# A nanobody against a phage tail assembly protein

Let's begin with an arginine. It stands on a helix of our target, a phage tail assembly protein from Xanthomonadaceae, where both the framework and CDR3 of our starting nanobody lean against it.

Here is the target: MTELTTIVAAERAIDIKHPATEAAVGLRITLLPDSHPKVRAASRKALNERLMGKGKLTAEKMEQGRMDMLVASVGAWEWKGDLTFHGAKPPLTDDALQKVLKELPWIGEQIDAELGNRAEFFRSADGEDL

And here is the starting nanobody: ELQLVESGGGLVQAGGSLTVSCAASGFTRRFFTDGWSRQAPGKERELVAGIDSVGDTAYADTVKGRFTISRDNAKNTLYLQMNSLKPEDTAMYYCAREDGRFFGAFDGRIYWGQGTQVTVSG

Computed backbone of the complex, before any changes:
């Protein structure tokens, strides 16, 4: 018997892959579902900001909106093995993540692609229907 | 192919009401961020209403309280209910759909319809 209230979106982790070889580089990122309160708050803020700007959509404004949503959609990260960023394994902060994404845009492309795989957020911790 | 088709535009008296619709077809994902923009002659296109993937809505100040965006996912249709219309609401109205969470991929995949004209006289 399936309980309807267990069919909910949950966090999921992804492994960032080398863009040429597709091998995992050692950065594991936890993605938040779009129903997560942090993501919902960021989405409302981004929508309101676009609408408060007299409706003018600029490339800079669209790019900042994308960055804000990527940053809000990451709940954790793990730096495995000897992988570092500028010699360190920084804790997750909005600023640290933004710096990674600005310097290495291909990481953001992988995150964005996985955020679009909405069905993957509906797998239980066991990977099965309950 | 991916397609957005607006309908329901027309001529209406100031103070009147009108609903425009946007039928979406060919989209395989089920969760979208959608919106309505408008463009008056000689002006830049402006976003007037948005609805995110979980159904939260937002509005431009110029339409807040008068316009309501809604979405029927079963019919794959987006609506804009416009009340208390003013001559300055005269514009071509475009629906937009973002494939992805909030403006989707970094490649900027926002899909637009061809538009429906709303003309408010008086």
């Amino acid at each position: 018997m399936t309980e309807l209230t267990t069919i909910v979106a949950a966090e999921r982790a992804i492994d960032i892959k080398h863009p040429a070889t597709e091998a995992a580089v050692g950065l594991r990122i936890t993605l938040l579902p779009d129903s997560h309160p942090k993501v919902r708050a960021a989405s409302r803020k981004a929508l309101n900001e676009r609408l408060m700007g007299k409706g003018k959509l600029t490339a800079e404004k669209m790019e900042q909106g994308r960055m804000d949503m990527l940053v809000a959609s990451v709940g954790a990260w793990e730096w495995k093995g000897d992988l570092t960023f500028h010699g360190a394994k920084p804790p997750l902060t909005d600023d640290a993540l933004q710096k990674v994404l600005k310097e290495l845009p291909w990481i953001g492309e992988q995150i964005d692609a996985e955020l679009g795989n909405r069905a993957e957020f509906f797998r239980s911790a066991d990977g099965e229907d309950l | 192919e991916l397609q957005l088709v607006e309908s329901g535009g027309g001529l209406v008296q100031a103070g009147g009401s009108l609903t425009v619709s946007c039928a979406a077809s060919g989209f395989t994902r089920r969760f979208f961020t959608d919106g309505w923009s408008r463009q008056a002659p000689g002006k830049e296109r402006e976003l007037v209403a948005g609805i995110d993937s979980v159904g939260d809505t937002a509005y431009a100040d110029t339409v807040k309280g008068r316009f309501t965006i809604s979405r029927d996912n079963a019919k794959n249709t987006l609506y804009l209910q416009m009340n208390s219309l003013k001559p300055e609401d005269t514009a071509m109205y475009y629906c937009a759909r973002e494939d992805g969470r909030f403006f989707g991929a970094f490649d900027g995949r926002i899909y637009w319809g061809q538009g429906t004209q709303v003309t408010v006289s008086g």

Structures and shifts in binding alike come from computation, and no measurement confirms them. Numbering is sequential along each chain, with no antibody scheme.

That arginine is target R50, met by binder L47, F102 and F103. In CDR2, binder D56 forms salt bridges with target R40 and R44. Each variant is built on, and compared with, the best design so far, the parent sequence.

## F32L+D56T+F106W

This variant behaves as a compromised binder in the prediction, and it cannot be placed reliably. Threonine lacks the charge that pairs binder D56 with target R40 and R44, and tryptophan enlarges a CDR3 ring lying against target R66 and L70. Either could hurt, though we cannot exclude F32L in CDR1.

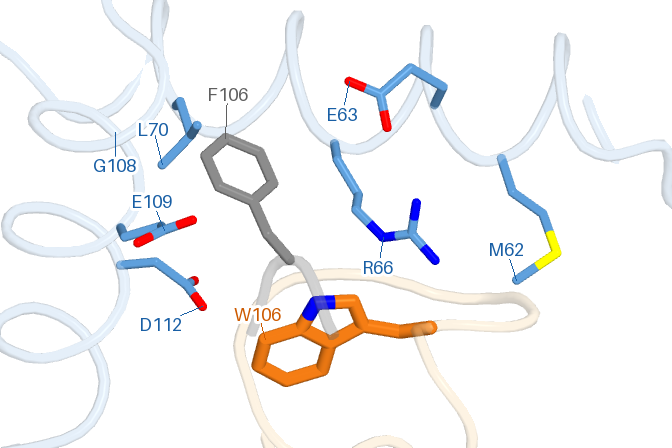
F106W, laid onto the parent's pose near target R66, L70 and E109, with the old side chain gray, the new one orange and target residues blue. In every panel, a dashed line is a polar contact in that particular model; only those that persist from model to model count as bonds in the text.

## F102G

The model's verdict on F102G is essentially unaltered binding. The CDR3 ring rests on target R50 and M69, whereas glycine makes no lasting contact, so that packing appears dispensable. We keep the parent sequence.

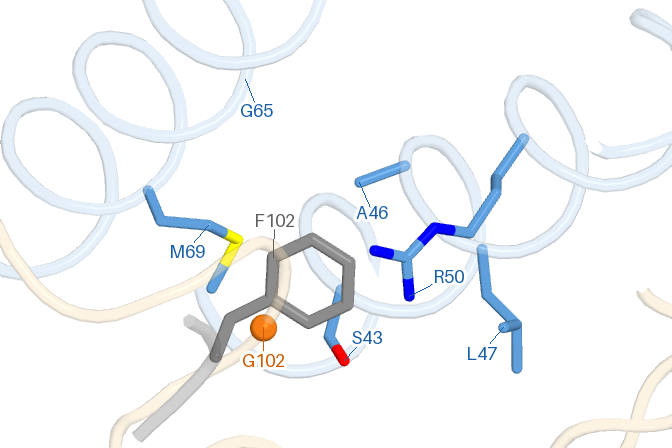
F102G beside target R50 and M69.

## F103W

The model suggests that F103W leaves affinity about where it was. The larger CDR3 ring keeps target R50 and reaches L57. Binder R109 gains a salt bridge with target D112, while binder F106 loses target L70. These changes may cancel, and the mutation is not kept.

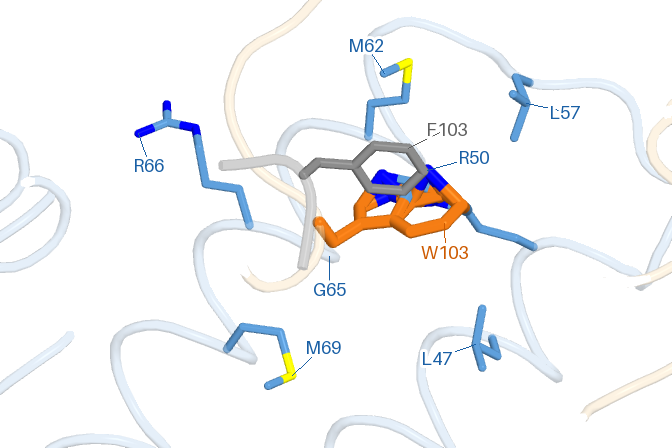
F103W beside target R50 and L57.

## F102Q

Placed in the parent sequence, F102Q shifts predicted binding unfavorably. No trustworthy pose emerges. Since glycine is tolerated here, losing the ring is an insufficient explanation; perhaps a long polar side chain sits poorly by target R50 and M69.

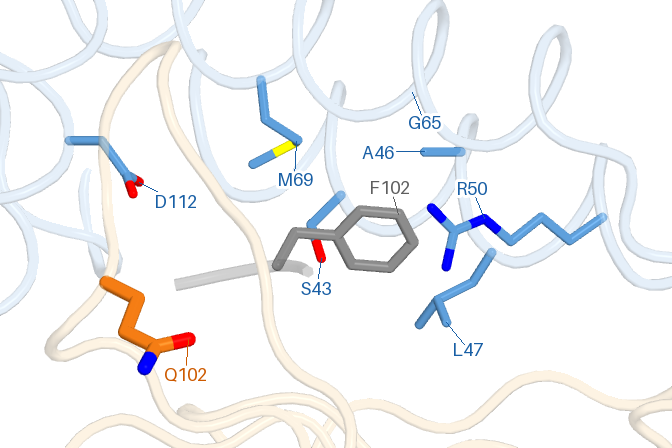
F102Q, laid onto the parent's pose near target R50 and M69.

## F31Y+D52N

Introducing F31Y+D52N raises predicted affinity. In CDR1, tyrosine keeps the contact with target R118 and adds D34. In CDR2, asparagine preserves the hydrogen bond to target S43 while shedding a charge, which may make it cheaper to bury. We cannot divide the credit, and both go forward.

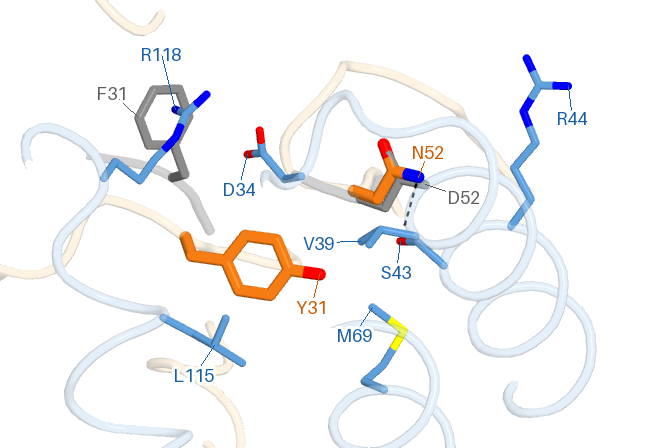
F31Y+D52N near target D34, S43 and R118, with the old binder laid onto the new pose.

## G50F+T57V+E98W+R101Q

This variant is modelled as a weaker binder. Binder F50, in CDR2, gains packing against target L47, R50 and L51. But in CDR3, glutamine gives up arginine's hydrogen bond to target S73 and its packing against D112 and L115. The pose moves, and the losses apparently outweigh the gains.

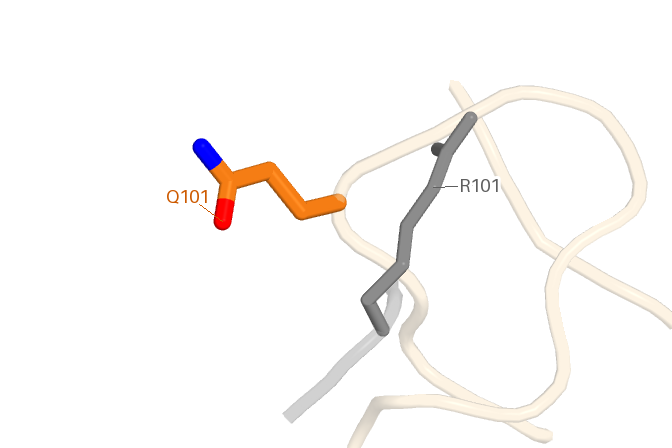
R101Q, with the old binder laid onto the new pose.

## Y31F+N52D+D56L+R101L

Here the model reports severely impaired binding, with no dependable pose. The variant undoes the earlier successful pair and puts leucine in place of charged binder residues D56 and R101. Leucine can neither pair with target R40 and R44 nor hydrogen-bond to S73, so several losses probably add up.

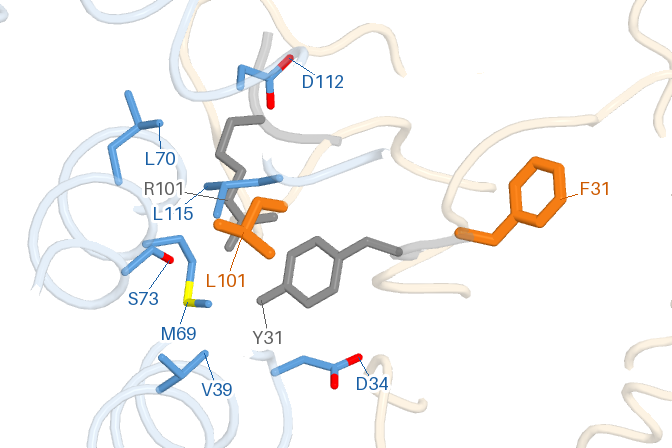
R101L and Y31F, laid onto the parent's pose near target D34, S73 and D112.

## R101V+F102G

The model suggests that R101V+F102G leaves affinity lower than before. Valine lies against target L70, D112 and L115 but loses the hydrogen bond to S73. As the pose moves, CDR1 also lets go of target G116 and R118, which may contribute.

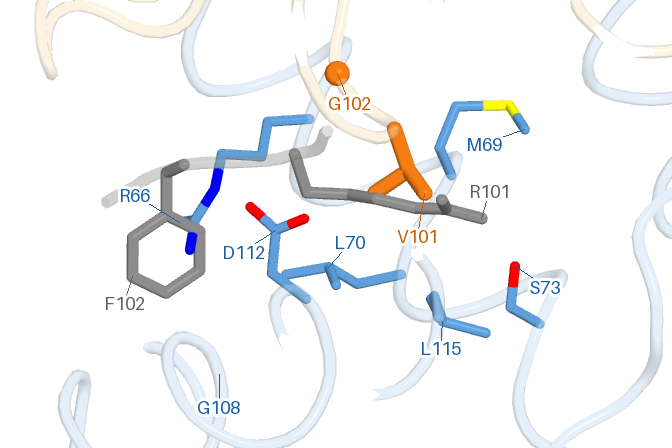
R101V+F102G near target L70, S73, D112 and L115.

## Y31F+V54F+T57I+F102G

In the parent sequence, this set shifts predicted binding favorably. The nanobody repositions, and its restored F31 settles against target D34, V39, S43 and M69. In CDR2, F54 lies on target R40 and S43, while binder R101 finds a salt bridge with target D34. Binder I57 and G102 only graze the surface, so aromatic packing is a plausible explanation. All four carry forward.

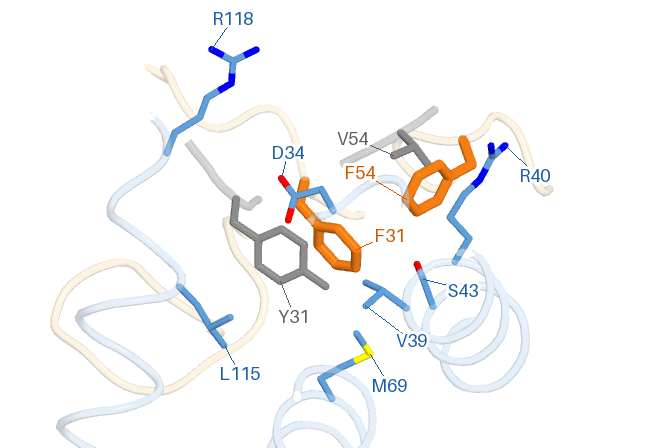
Y31F and V54F near target D34, V39, R40, S43 and M69.

## G104P

Introducing G104P raises computed affinity, and here a single mutation earns the credit. Glycine has no stable contact, whereas proline meets the hydrophobic target residues M67 and L70. Next door, binder F103 gains target G108 and E109. Proline restricts the backbone, so it may also hold CDR3 in a useful shape. We keep it.

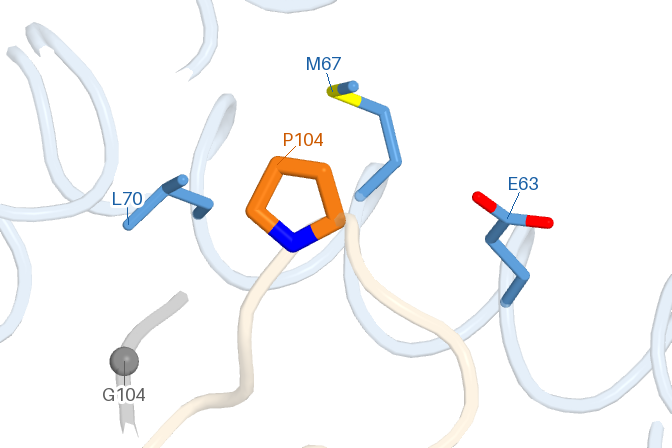
G104P near target E63, M67 and L70, with the old binder laid onto the new pose.

## F31Y+F103R+R109F

This variant behaves as a badly compromised binder in the model. Binder residue 103 leaves target G108, E109 and D112 for a salt bridge with D34, which binder R101 loses as the pose changes. R109F removes the salt bridge to target D112. New hydrogen bonds, including one from binder Y31 to target D34, apparently cannot repay that disruption of CDR3.

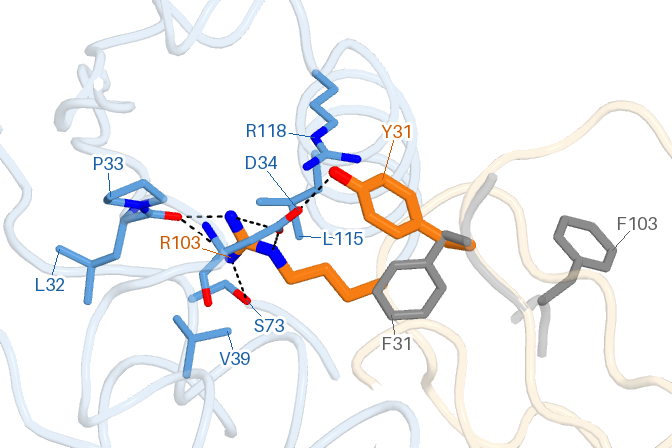
F103R and F31Y near target L32, D34 and S73, with the old binder laid onto the new pose.

## R29G+T33I+G100L

The prediction for this set is improved binding. In CDR1, isoleucine packs against target A46 and L47, where threonine only brushes the helix. In CDR3, leucine reaches target S43, A46 and M69 from a previously idle position. R29G gives up only marginal contacts. Covering this largely nonpolar patch probably helps, and all three join the parent sequence.

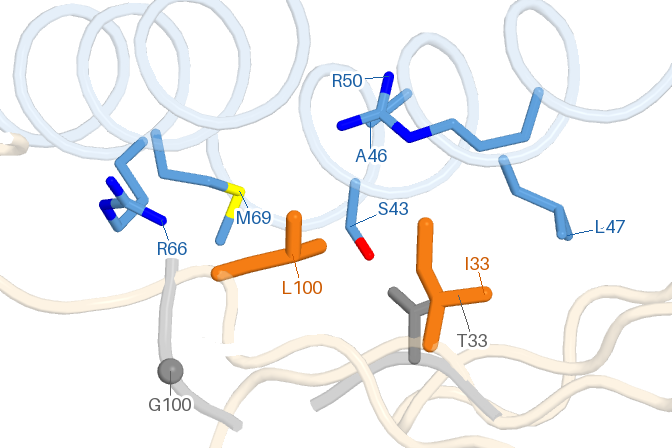
G100L and T33I near target A46, L47 and M69, with the old binder laid onto the new pose.

## I51L+N52R+G108W

The model suggests that these mutations leave affinity far lower than before, and it finds no convincing pose. Binder N52 fits against target S43 and L47. A long, positive arginine could crowd that spot and repel target R40 and R44, though the other mutations may share the blame.

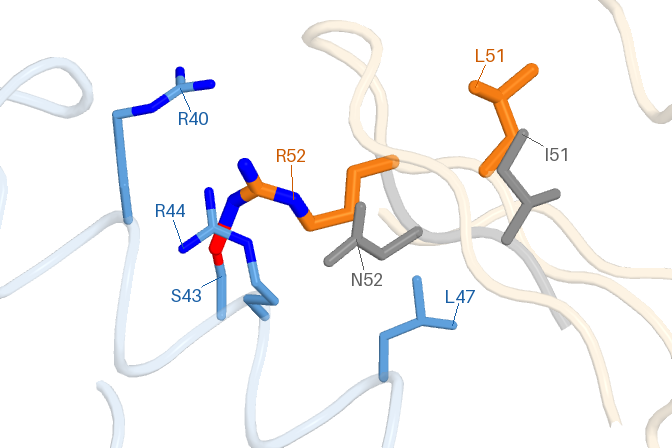
N52R and I51L near target R40, S43, R44 and L47.

## I51V+G102N+F106W+G108P

Placed in the parent sequence, this set leaves predicted binding roughly where it was. Binder N102 gains a backbone hydrogen bond to target R66 as binder A105 loses its own. Binder V51 and W106 merely skim the target, and P108 finds no steady partner. It looks like an even trade, and nothing is kept.

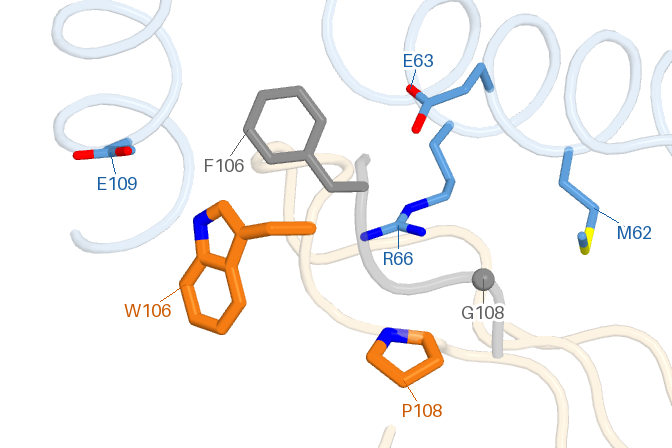
F106W and G108P near target M62, E63, R66 and E109.

## R101V+D107G+G108P

Introducing these CDR3 mutations raises predicted affinity. Binder D107 hardly reaches target R66, but glycine makes backbone hydrogen bonds to target E63 and R66. Binder P108 now rests on target A59 and M62, perhaps because its flexible new neighbor lets the loop approach. Binder R101 is only loosely engaged by now, so valine may cost little.

Notice that R101V and G108P have both appeared without a gain, so context seems to matter. All three go forward.

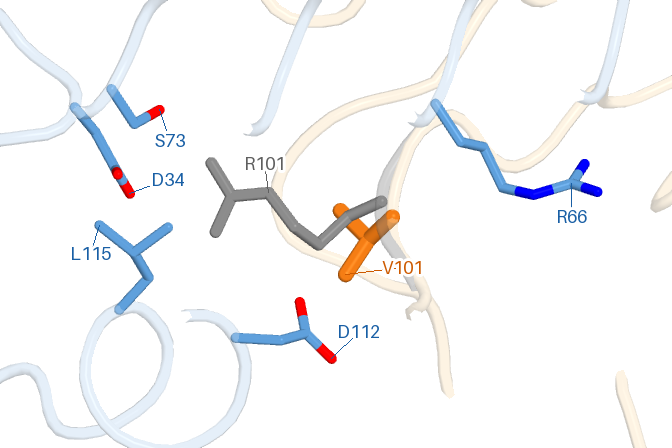
R101V near target R66 and D112.

## F106N

F106N is modelled as about equivalent to the parent sequence, which we retain. Both residues hydrogen-bond to target R66 through the backbone, which may explain why the ring is expendable in this pose.

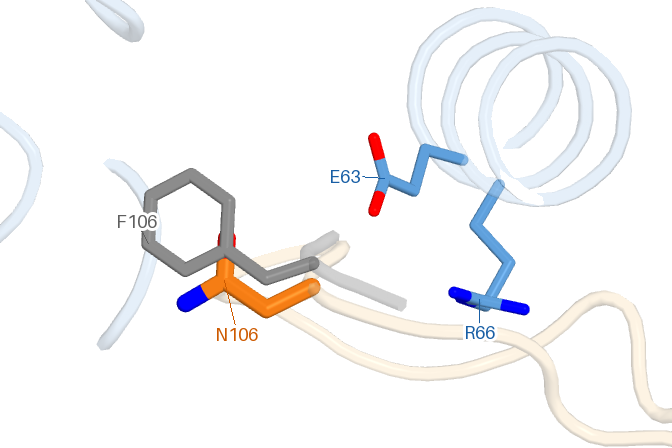
F106N beside target E63 and R66.

## G102N+F106Q+P108M

For this set, the model returns impaired binding. Methionine loses proline's packing against target A59 and M62, and binder residues 105 and 106 lose their backbone bonds to target R66. Binder N102 gains a backbone bond to target D112, but binder F103 slips off target P105 and D112. An altered loop shape could account for losses this widespread.

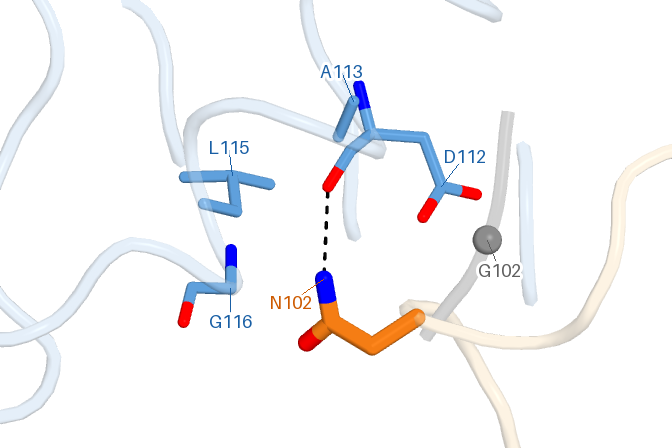
G102N near target D112 and L115, with the old binder laid onto the new pose.

## What this target wants from a binder

The best design is the one completed by R101V+D107G+G108P. It is predicted to bind far better than the start, with a confidently modelled interface.

Here is its sequence: ELQLVESGGGLVQAGGSLTVSCAASGFTGRFFIDGWSRQAPGKERELVAGINSFGDIAYADTVKGRFTISRDNAKNTLYLQMNSLKPEDTAMYYCAREDLVGFPAFGPRIYWGQGTQVTVSG

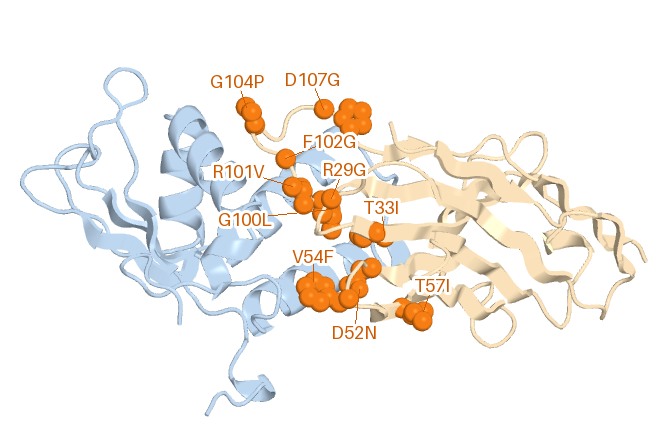
The final complex, with the target pale blue, the binder pale orange and side chains that differ from the start as orange spheres.

Along the target helix from V39 to L51, the predictions favor nonpolar cover with well-placed polar partners. Binder F31 and F54 supply rings near target V39, while binder I33, L47 and A58 cover the stretch from target A46 to L51. A compact, neutral N52 bonds to target S43, and an acidic D56 pairs with target R40 and R44. Our opening arginine, target R50, ends up in a salt bridge with binder E98.

In CDR3, they favor packing and backbone shape. Binder L100 meets target M69, and the aromatic F103 lies among target M67, L70, L101 and G108. Binder prolines 104 and 108 finish against target E109 and M62 respectively, and between them the backbone, including G107, bonds to target R66 and E63. Glycine suffices at binder position 102, and asparagine is tolerated at 106.

The predictions argue against arginine at binder positions 52 or 103, removing the acid at 56, and replacing proline at 108. Each of those warnings comes from mutations made in groups, so treat it as an inference.